User: How can a small protein grip a surface where aromatic and aliphatic side chains lie among charged and polar ones? My target is a PsbP C-terminal domain-containing protein from Elizabethkingia.

Target: MKKLLFTAALVLSVGAFAQKNITKTVGVPFEISYPDSFKQVEGEQENVVFQIFDQPNDFTLYIIQDPIEDWRETPLFGSAEDVIKHYNSTAIESLERNSALKIGDIRNEVKNGMQYAYQNFEGDYKYTDYDDNGKEQTKFSKYAYVTVGIKTAKSTYSVYSFCPVKDKAKFEKIFKTVVASIKEK

Starting 64-residue minibinder: MSAEEAIASAEAAVGEDDVESAEVVDEDDDDEITVEVTRKDGERYLFEYFEEKPFYVSKIRLLR

Modelled complex:
């Protein structure tokens, strides 16, 4: 009973996990897998080629693509690090104006011929809200930002994601799995 | 995002030492800012900054 219950519970937990993933390949420049708790949403800008949102948890992930074929002689971004420095700088500057900011170091790696540059940061996002009387209120939400720049032979990508700071450890696991699933077409 | 922030972002992306000029060429009431950067080699880039809370997303085009 003891060993059999443990084995049966392990099997059931696999079947019941939020590890059920959706694999997307149509309408995106890659194959990608992500948890089915996320809904795909349309980005407003055409260079946001993939966007998913988990509303109950307030998890967001965007992918921005800059195809190298759009650059005639010299690619704009020479490395994955250049990609995330560009796309993260506006968020970092905005957050610095509002609150104490934690900025992680950029960590580079090369895997399967693709360059990766990872950076995490945390800060308060300032926004305007209104009470029941229509009176303006300044509000803050503390987010953790989990990002990677990717450079391949064909494109650069910025994978930009964020979650409530209390959920960072859980969200980072999801982020890593999603990024590892990316296969260019 | 301010015009100064957009110009600095676009200059940094091109490489500050390679920039001949950078100027705001469009700024509308929706806080969208467009910067044109000319490189010293004559190549021109258009950086269109759009608000995508909590930050701005750029769309970058090579002009010619």
């Amino acid at each position: 009973m003891k060993k059999l219950l443990f084995t049966a519970a392990l099997v059931l937990s696999v079947g019941a996990f939020a590890q059920k993933n959706i694999t997307k390949t149509v309408g995106v420049p890659f194959e990608i897998s992500y948890p089915d708790s996320f809904k795909q949403v349309e980005g407003e800008q055409e260079n946001v080629v993939f966007q998913i949102f988990d509303q109950p948890n307030d998890f967001t992930l965007y992918i921005i693509q800059d195809p190298i074929e759009d650059w005639r002689e010299t690619p704009l971004f020479g490395s994955a690090e250049d990609v995330i420095k560009h796309y993260n700088s506006t968020a970092i500057e905005s957050l610095e104006r509002n609150s104490a900011l934690k900025i992680g170091d950029i960590r580079n790696e090369v895997k399967n011929g693709m360059q990766y540059a990872y950076q995490n940061f945390e800060g308060d996002y300032k926004y305007t809200d209104y009470d029941d009387n229509g009176k303006e209120q300044t509000k803050f939400s503390k987010y953790a930002y989990v990002t990677v720049g990717i450079k391949t032979a064909k494109s650069t990508y910025s994978v930009y994601s964020f979650c409530p700071v209390k959920d960072k450890a859980k969200f980072e696991k999801i982020f890593k799995t999603v990024v590892a699933s990316i296969k260019e077409k | 995002m301010s015009a100064e922030e957009a110009i600095a972002s676009a200059e940094a992306a091109v490489g500050e030492d390679d920039v001949e000029s950078a100027e705001v060429v469009d700024e509308d009431d929706d806080d969208e800012i467009t910067v044109e950067v000319t490189r010293k080699d004559g190549e021109r880039y258009l950086f269109e900054y759009f608000e995508e809370k909590p930050f701005y997303v750029s769309k970058i085009r090579l002009l010619r």

Model: It has to cover the greasy groups while leaving the polar ones a partner or access to water. All structures and binding outcomes here come from computation, not measurement.

User: Evaluate binder substitutions Ala13→Leu and Phe50→Leu together: better, worse or equivalent?

Model: Far worse, by prediction. Originally, helical Ala13 rests against target His86, and Phe50 against target Gln45. The variant cannot be placed reliably, and neither substitution can be blamed alone.

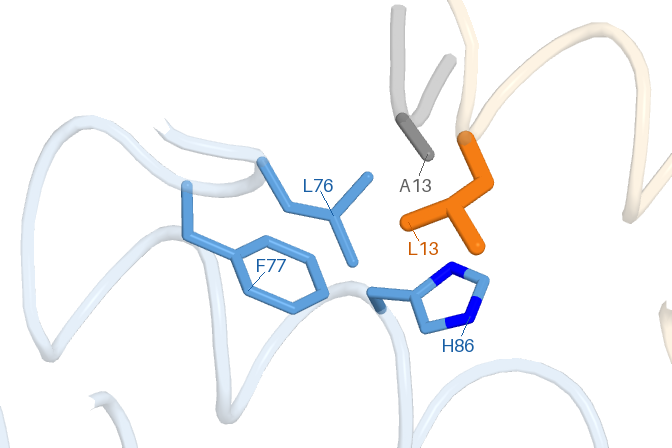
Ala13→Leu near target Leu76, Phe77 and His86, with the old side chain gray, the new orange and target residues blue. Here and below, any dashes link polar atoms that lie close in one sampled model; the discussion ignores those that don't recur across predictions.

User: How does Ile60→Arg look for binding?

Model: Poor; predicted binding deteriorates sharply. Ile60, on the binder's fourth strand, nestles against target Trp71, Leu76 and Phe77. Arginine yields no dependable binding arrangement, plausibly because burying a charge in this hydrophobic patch is costly.

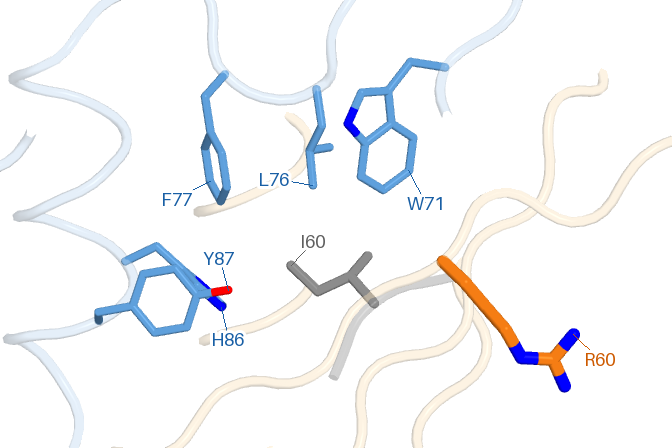
Ile60→Arg overlaid on the earlier pose, near target Trp71, Leu76 and Phe77.

User: With Phe50→Tyr and Glu52→Leu, does the binder become less sticky?

Model: No, it is predicted to be far stickier and becomes the current lead. On the third strand, Tyr50 still touches target Gln45 and adds a hydrogen bond to Asn47. In the following loop, Leu52 gives up a hydrogen bond to target Tyr62 but lies against Tyr62 and Val48, and removes a negative charge near target Glu44. Either substitution could drive the gain.

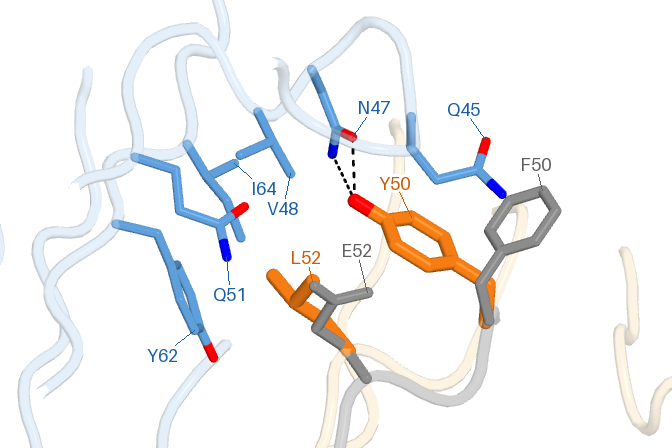
Phe50→Tyr and Glu52→Leu with target Gln45, Asn47, Val48 and Tyr62.

User: Is Glu5→Leu with Tyr49→Phe worse than the current lead?

Model: Yes, predicted binding is worse. Helical Leu5 avoids repulsion from target Glu93 but forfeits the salt bridge to Arg97, while binder Phe49 settles against target His86. The lost charge pair may outweigh the added packing.

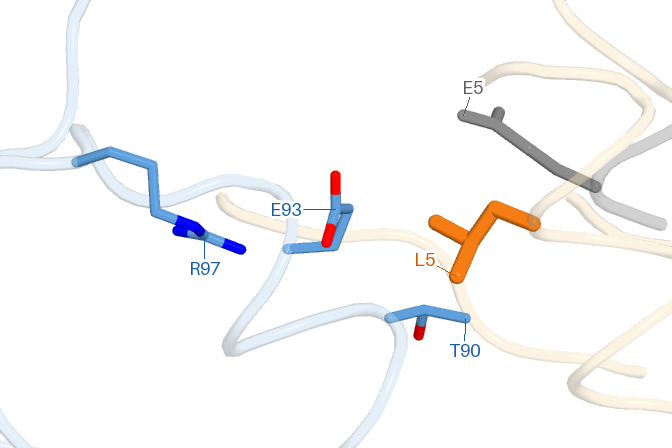
Glu5→Leu with target Thr90, Glu93 and Arg97.

User: Does Lys59→Gln with Arg61→Lys make a better binder?

Model: No, a poorer one in the prediction. On the fourth strand, Gln59 replaces a salt bridge to target Glu46 with a hydrogen bond. That seems the likelier cost, since Arg61 has only a glancing contact with target Trp71 to lose.

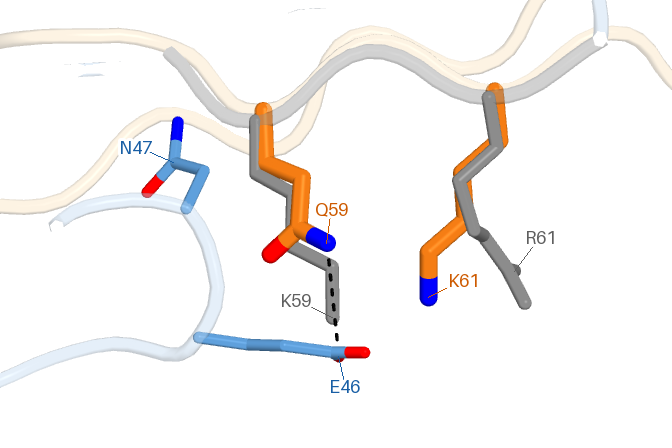
Lys59→Gln and Arg61→Lys with target Glu46 and Asn47.

User: Evaluate Tyr50→Phe with Ser58→Phe: better, worse or equivalent?

Model: Far worse, as modelled. Two hydroxyl hydrogen bonds disappear, from Tyr50 to target Asn47 and from Ser58 to target His86. Phe58 reaches target Leu76, but binder Tyr45 and Phe47 lose hold of it, suggesting crowding.

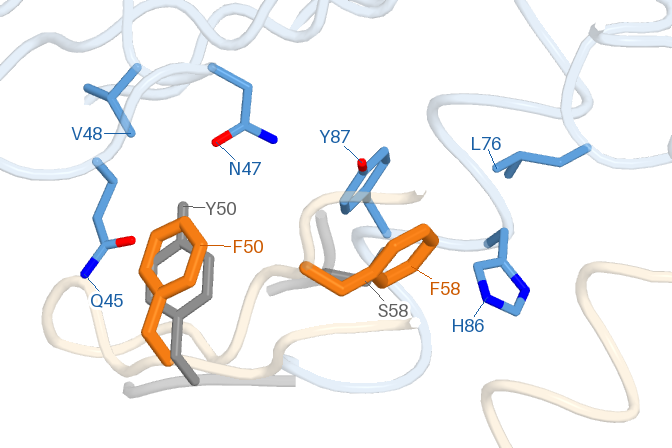
Tyr50→Phe and Ser58→Phe with target Asn47, Leu76, His86 and Tyr87.

User: How does Glu43→Thr with Ser58→Tyr look?

Model: Poor; computed binding weakens. Thr43 only grazes target Glu73. Tyr58 leans on target Tyr87 without bonding to His86, and binder Tyr45 and Phe47 again leave target Leu76. A ring seems too bulky at this strand position.

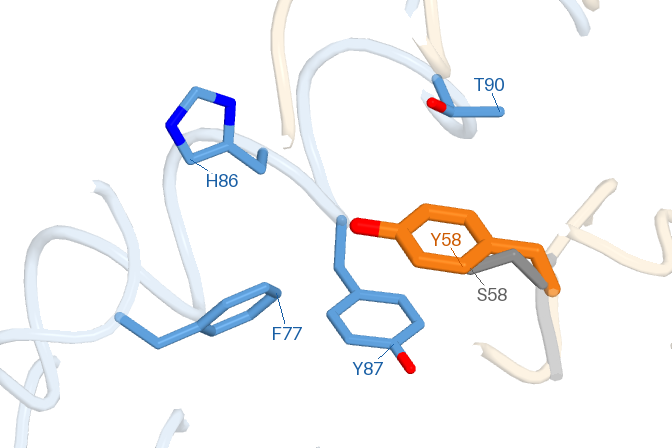
Ser58→Tyr with target Phe77, His86, Tyr87 and Thr90.

User: With Ser9→Ala and Lys53→Arg, is the binder less sticky?

Model: Yes, it is predicted to be far less sticky. Helix position 9 hardly engages the target either way, while loop residue Arg53 gains a salt bridge to target Asp58 and a hydrogen bond to Tyr125. Binder Leu52 slips off target Val48, but the contacts do not explain so large a drop.

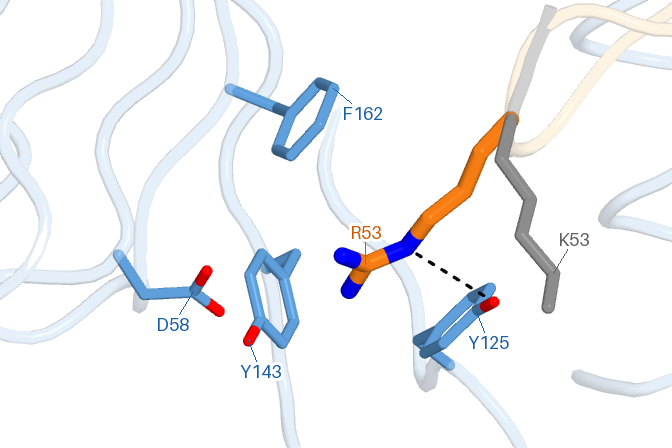
Lys53→Arg with target Asp58, Tyr125 and Phe162.

User: Is Leu62→Gln worse than the current lead?

Model: No, it is predicted to be better, and it carries forward. On the fourth strand, Gln62 preserves leucine's packing against target Trp71 and Arg72, and its amide hydrogen-bonds to the Arg72 backbone. Binder Glu43 also gains a salt bridge to that arginine, so added polar pairing probably explains the gain.

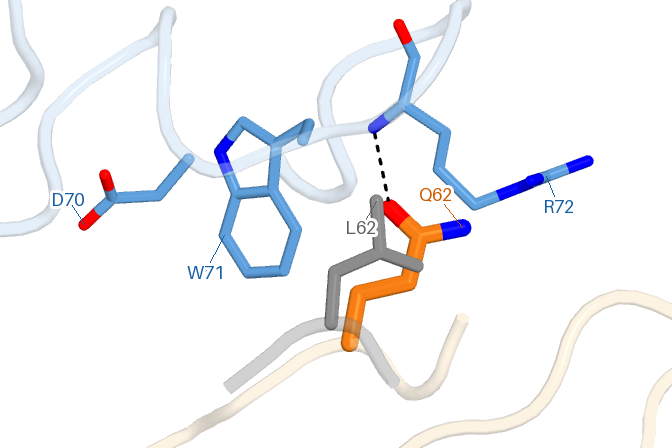
Leu62→Gln with target Asp70, Trp71 and Arg72.

User: Does Ala13→Asn make a better binder?

Model: No, a far poorer one by prediction, with no trustworthy placement on the target. Alanine's methyl group fits against target His86, where a larger, polar amide may lack room.

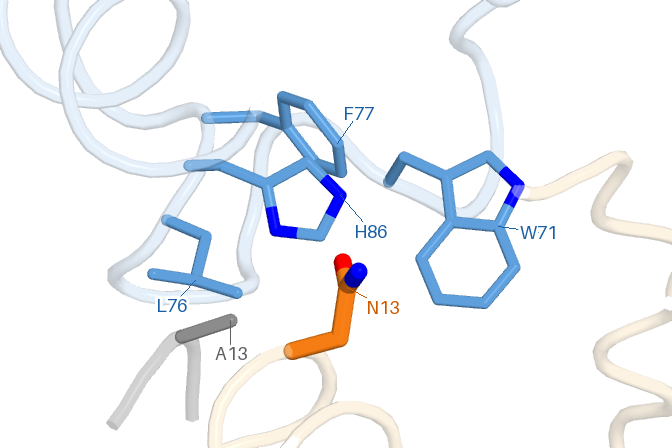
Ala13→Asn near target Leu76, Phe77 and His86.

User: Evaluate Glu32→Tyr with Phe55→Tyr: better, worse or equivalent?

Model: Better, as modelled, and both join the current lead. Tyr32, on the second strand, makes no lasting target contact. Loop position 55 leaves a cluster including target Tyr62, Ala91 and Tyr160 to lie against Thr90 and Ser94 and hydrogen-bond to Arg97. Binder Lys53 gains hydrogen bonds to target Tyr62 and Tyr143. The rearranged loop contacts may be responsible, though this trial does not separate the substitutions.

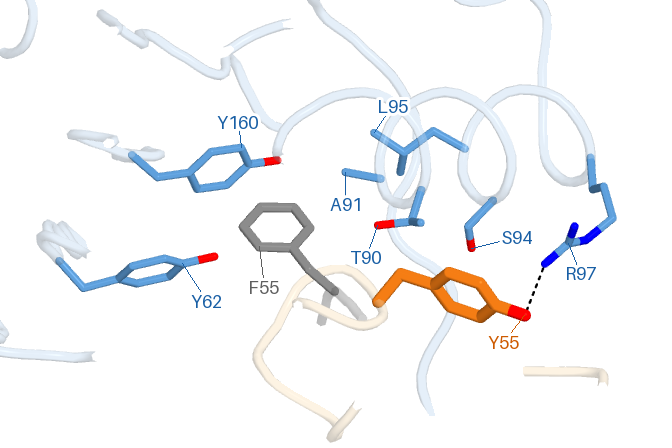
Phe55→Tyr with target Tyr62, Thr90, Ser94 and Arg97.

User: How does Ala13→Ser look?

Model: Poor; predicted binding declines. Ser13 still touches target His86 and even hydrogen-bonds to it, so the contacts offer no clear cause. Perhaps that bond does not repay stripping water from the hydroxyl.

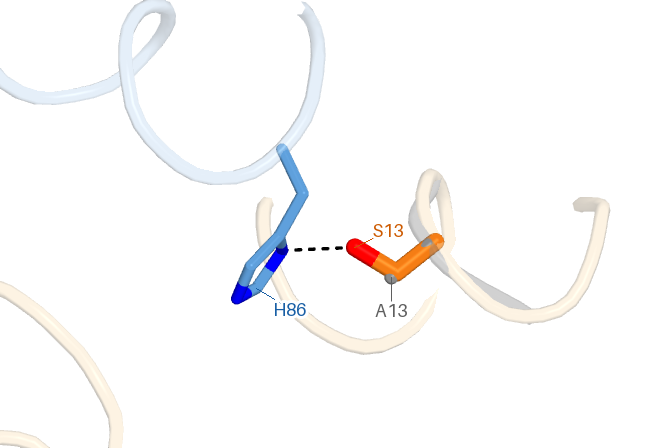
Ala13→Ser with target His86.

User: With Ile60→Leu and Leu63→Tyr, is the binder less sticky?

Model: Yes, far less in the prediction, and no reliable complex emerges. Leu63, near the binder's end, only brushes target Arg72. The target's Trp71, Leu76 and Phe77 patch may need isoleucine's particular branching, although Tyr63 could also be at fault.

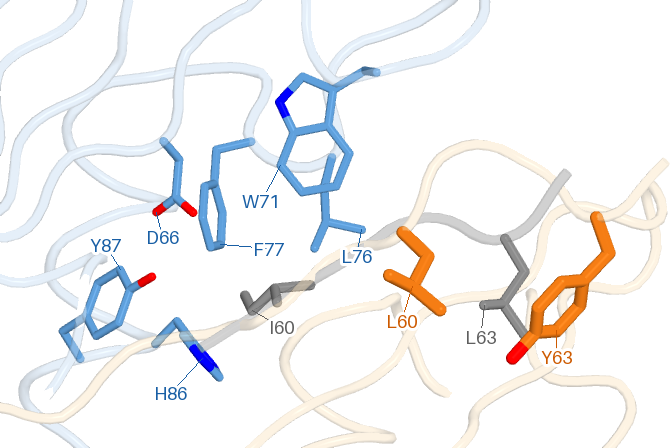
Ile60→Leu and Leu63→Tyr overlaid on the earlier pose, near target Trp71, Leu76 and Phe77.

User: Is Lys59→Gln with Leu63→Phe worse than the current lead?

Model: Yes, computed binding is far worse. Phe63 adds a backbone hydrogen bond to target Arg72, but the salt bridge to target Glu46 goes again. Binder Tyr50 also loses target Asn47, and Lys53 its backbone bond to target Tyr62. Both Gln59 trials suggest that the charge matters, though neither isolates it.

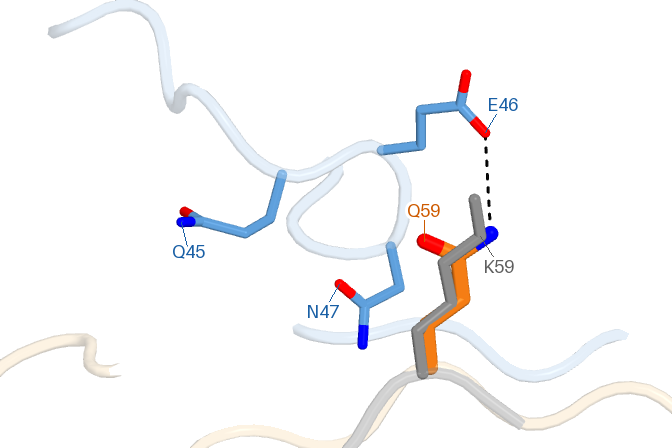
Lys59→Gln with target Gln45, Glu46 and Asn47.

User: Does Phe47→Ser with Tyr50→Lys make a better binder?

Model: No, it is predicted to be far poorer. On the third strand, Phe47 covers target Leu76 and His86, which serine fails to reach, and Lys50 lacks the hydrogen bond to target Asn47. Binder Ala13 and Tyr45 lose packing too, suggesting that the Phe47 ring supports its neighbors.

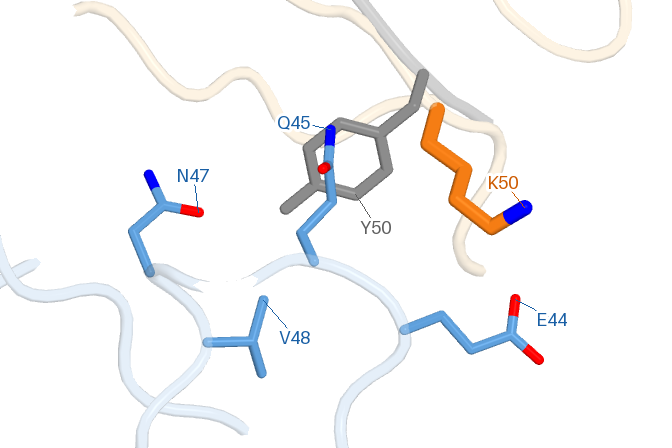
Tyr50→Lys with target Glu44, Gln45 and Asn47.

User: Evaluate Tyr50→Thr with Lys53→Val: better, worse or equivalent?

Model: About equivalent by prediction, so the current lead stays. Thr50 hydrogen-bonds to target Gln45 in place of Asn47. Val53 loses target Tyr143 but keeps the backbone bond to Tyr62 and packing against Tyr125 and Phe162. Both may be tolerated, or their effects may cancel.

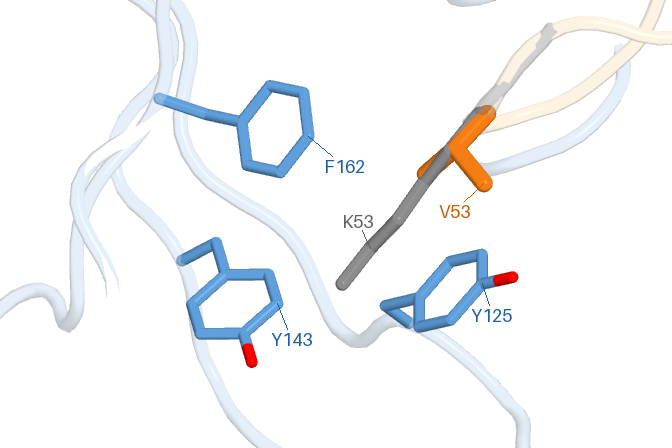
Lys53→Val with target Tyr125, Tyr143 and Phe162.

User: Which design is best overall?

Model: The one carrying Glu32→Tyr, Phe50→Tyr, Glu52→Leu, Phe55→Tyr and Leu62→Gln, which is predicted to bind far better than the start.

Its sequence: MSAEEAIASAEAAVGEDDVESAEVVDEDDDDYITVEVTRKDGERYLFEYYELKPYYVSKIRQLR

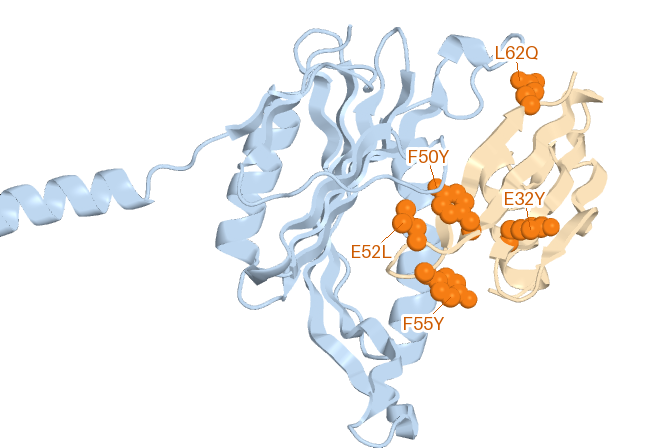
The final complex, with the target pale blue, the binder pale orange and substituted side chains as orange spheres.

User: What does this target want from a binder?

Model: The predictions favor a hydrophobic center, with binder Tyr45, Phe47 and Ile60 covering target Trp71, Leu76 and Phe77. Beside target His86 they favor small residues: alanine at binder position 13 and serine at 58.

Around that center, they favor polar partners: binder Gln62 for the target's Arg72 backbone and, judging only from paired substitutions, Lys59 for target Glu46, Glu5 and Tyr55 for target Arg97, and a hydroxyl at position 50. Uncharged leucine appears to suit position 52, against target Tyr62.

In the binder, they argue against arginine at 60 and larger or polar residues at 13 and, less certainly, against rings at 58, arginine at 53 or losing the ring at 47. An added hydrogen bond looks most useful when the existing packing survives, and even then it does not guarantee better predicted binding.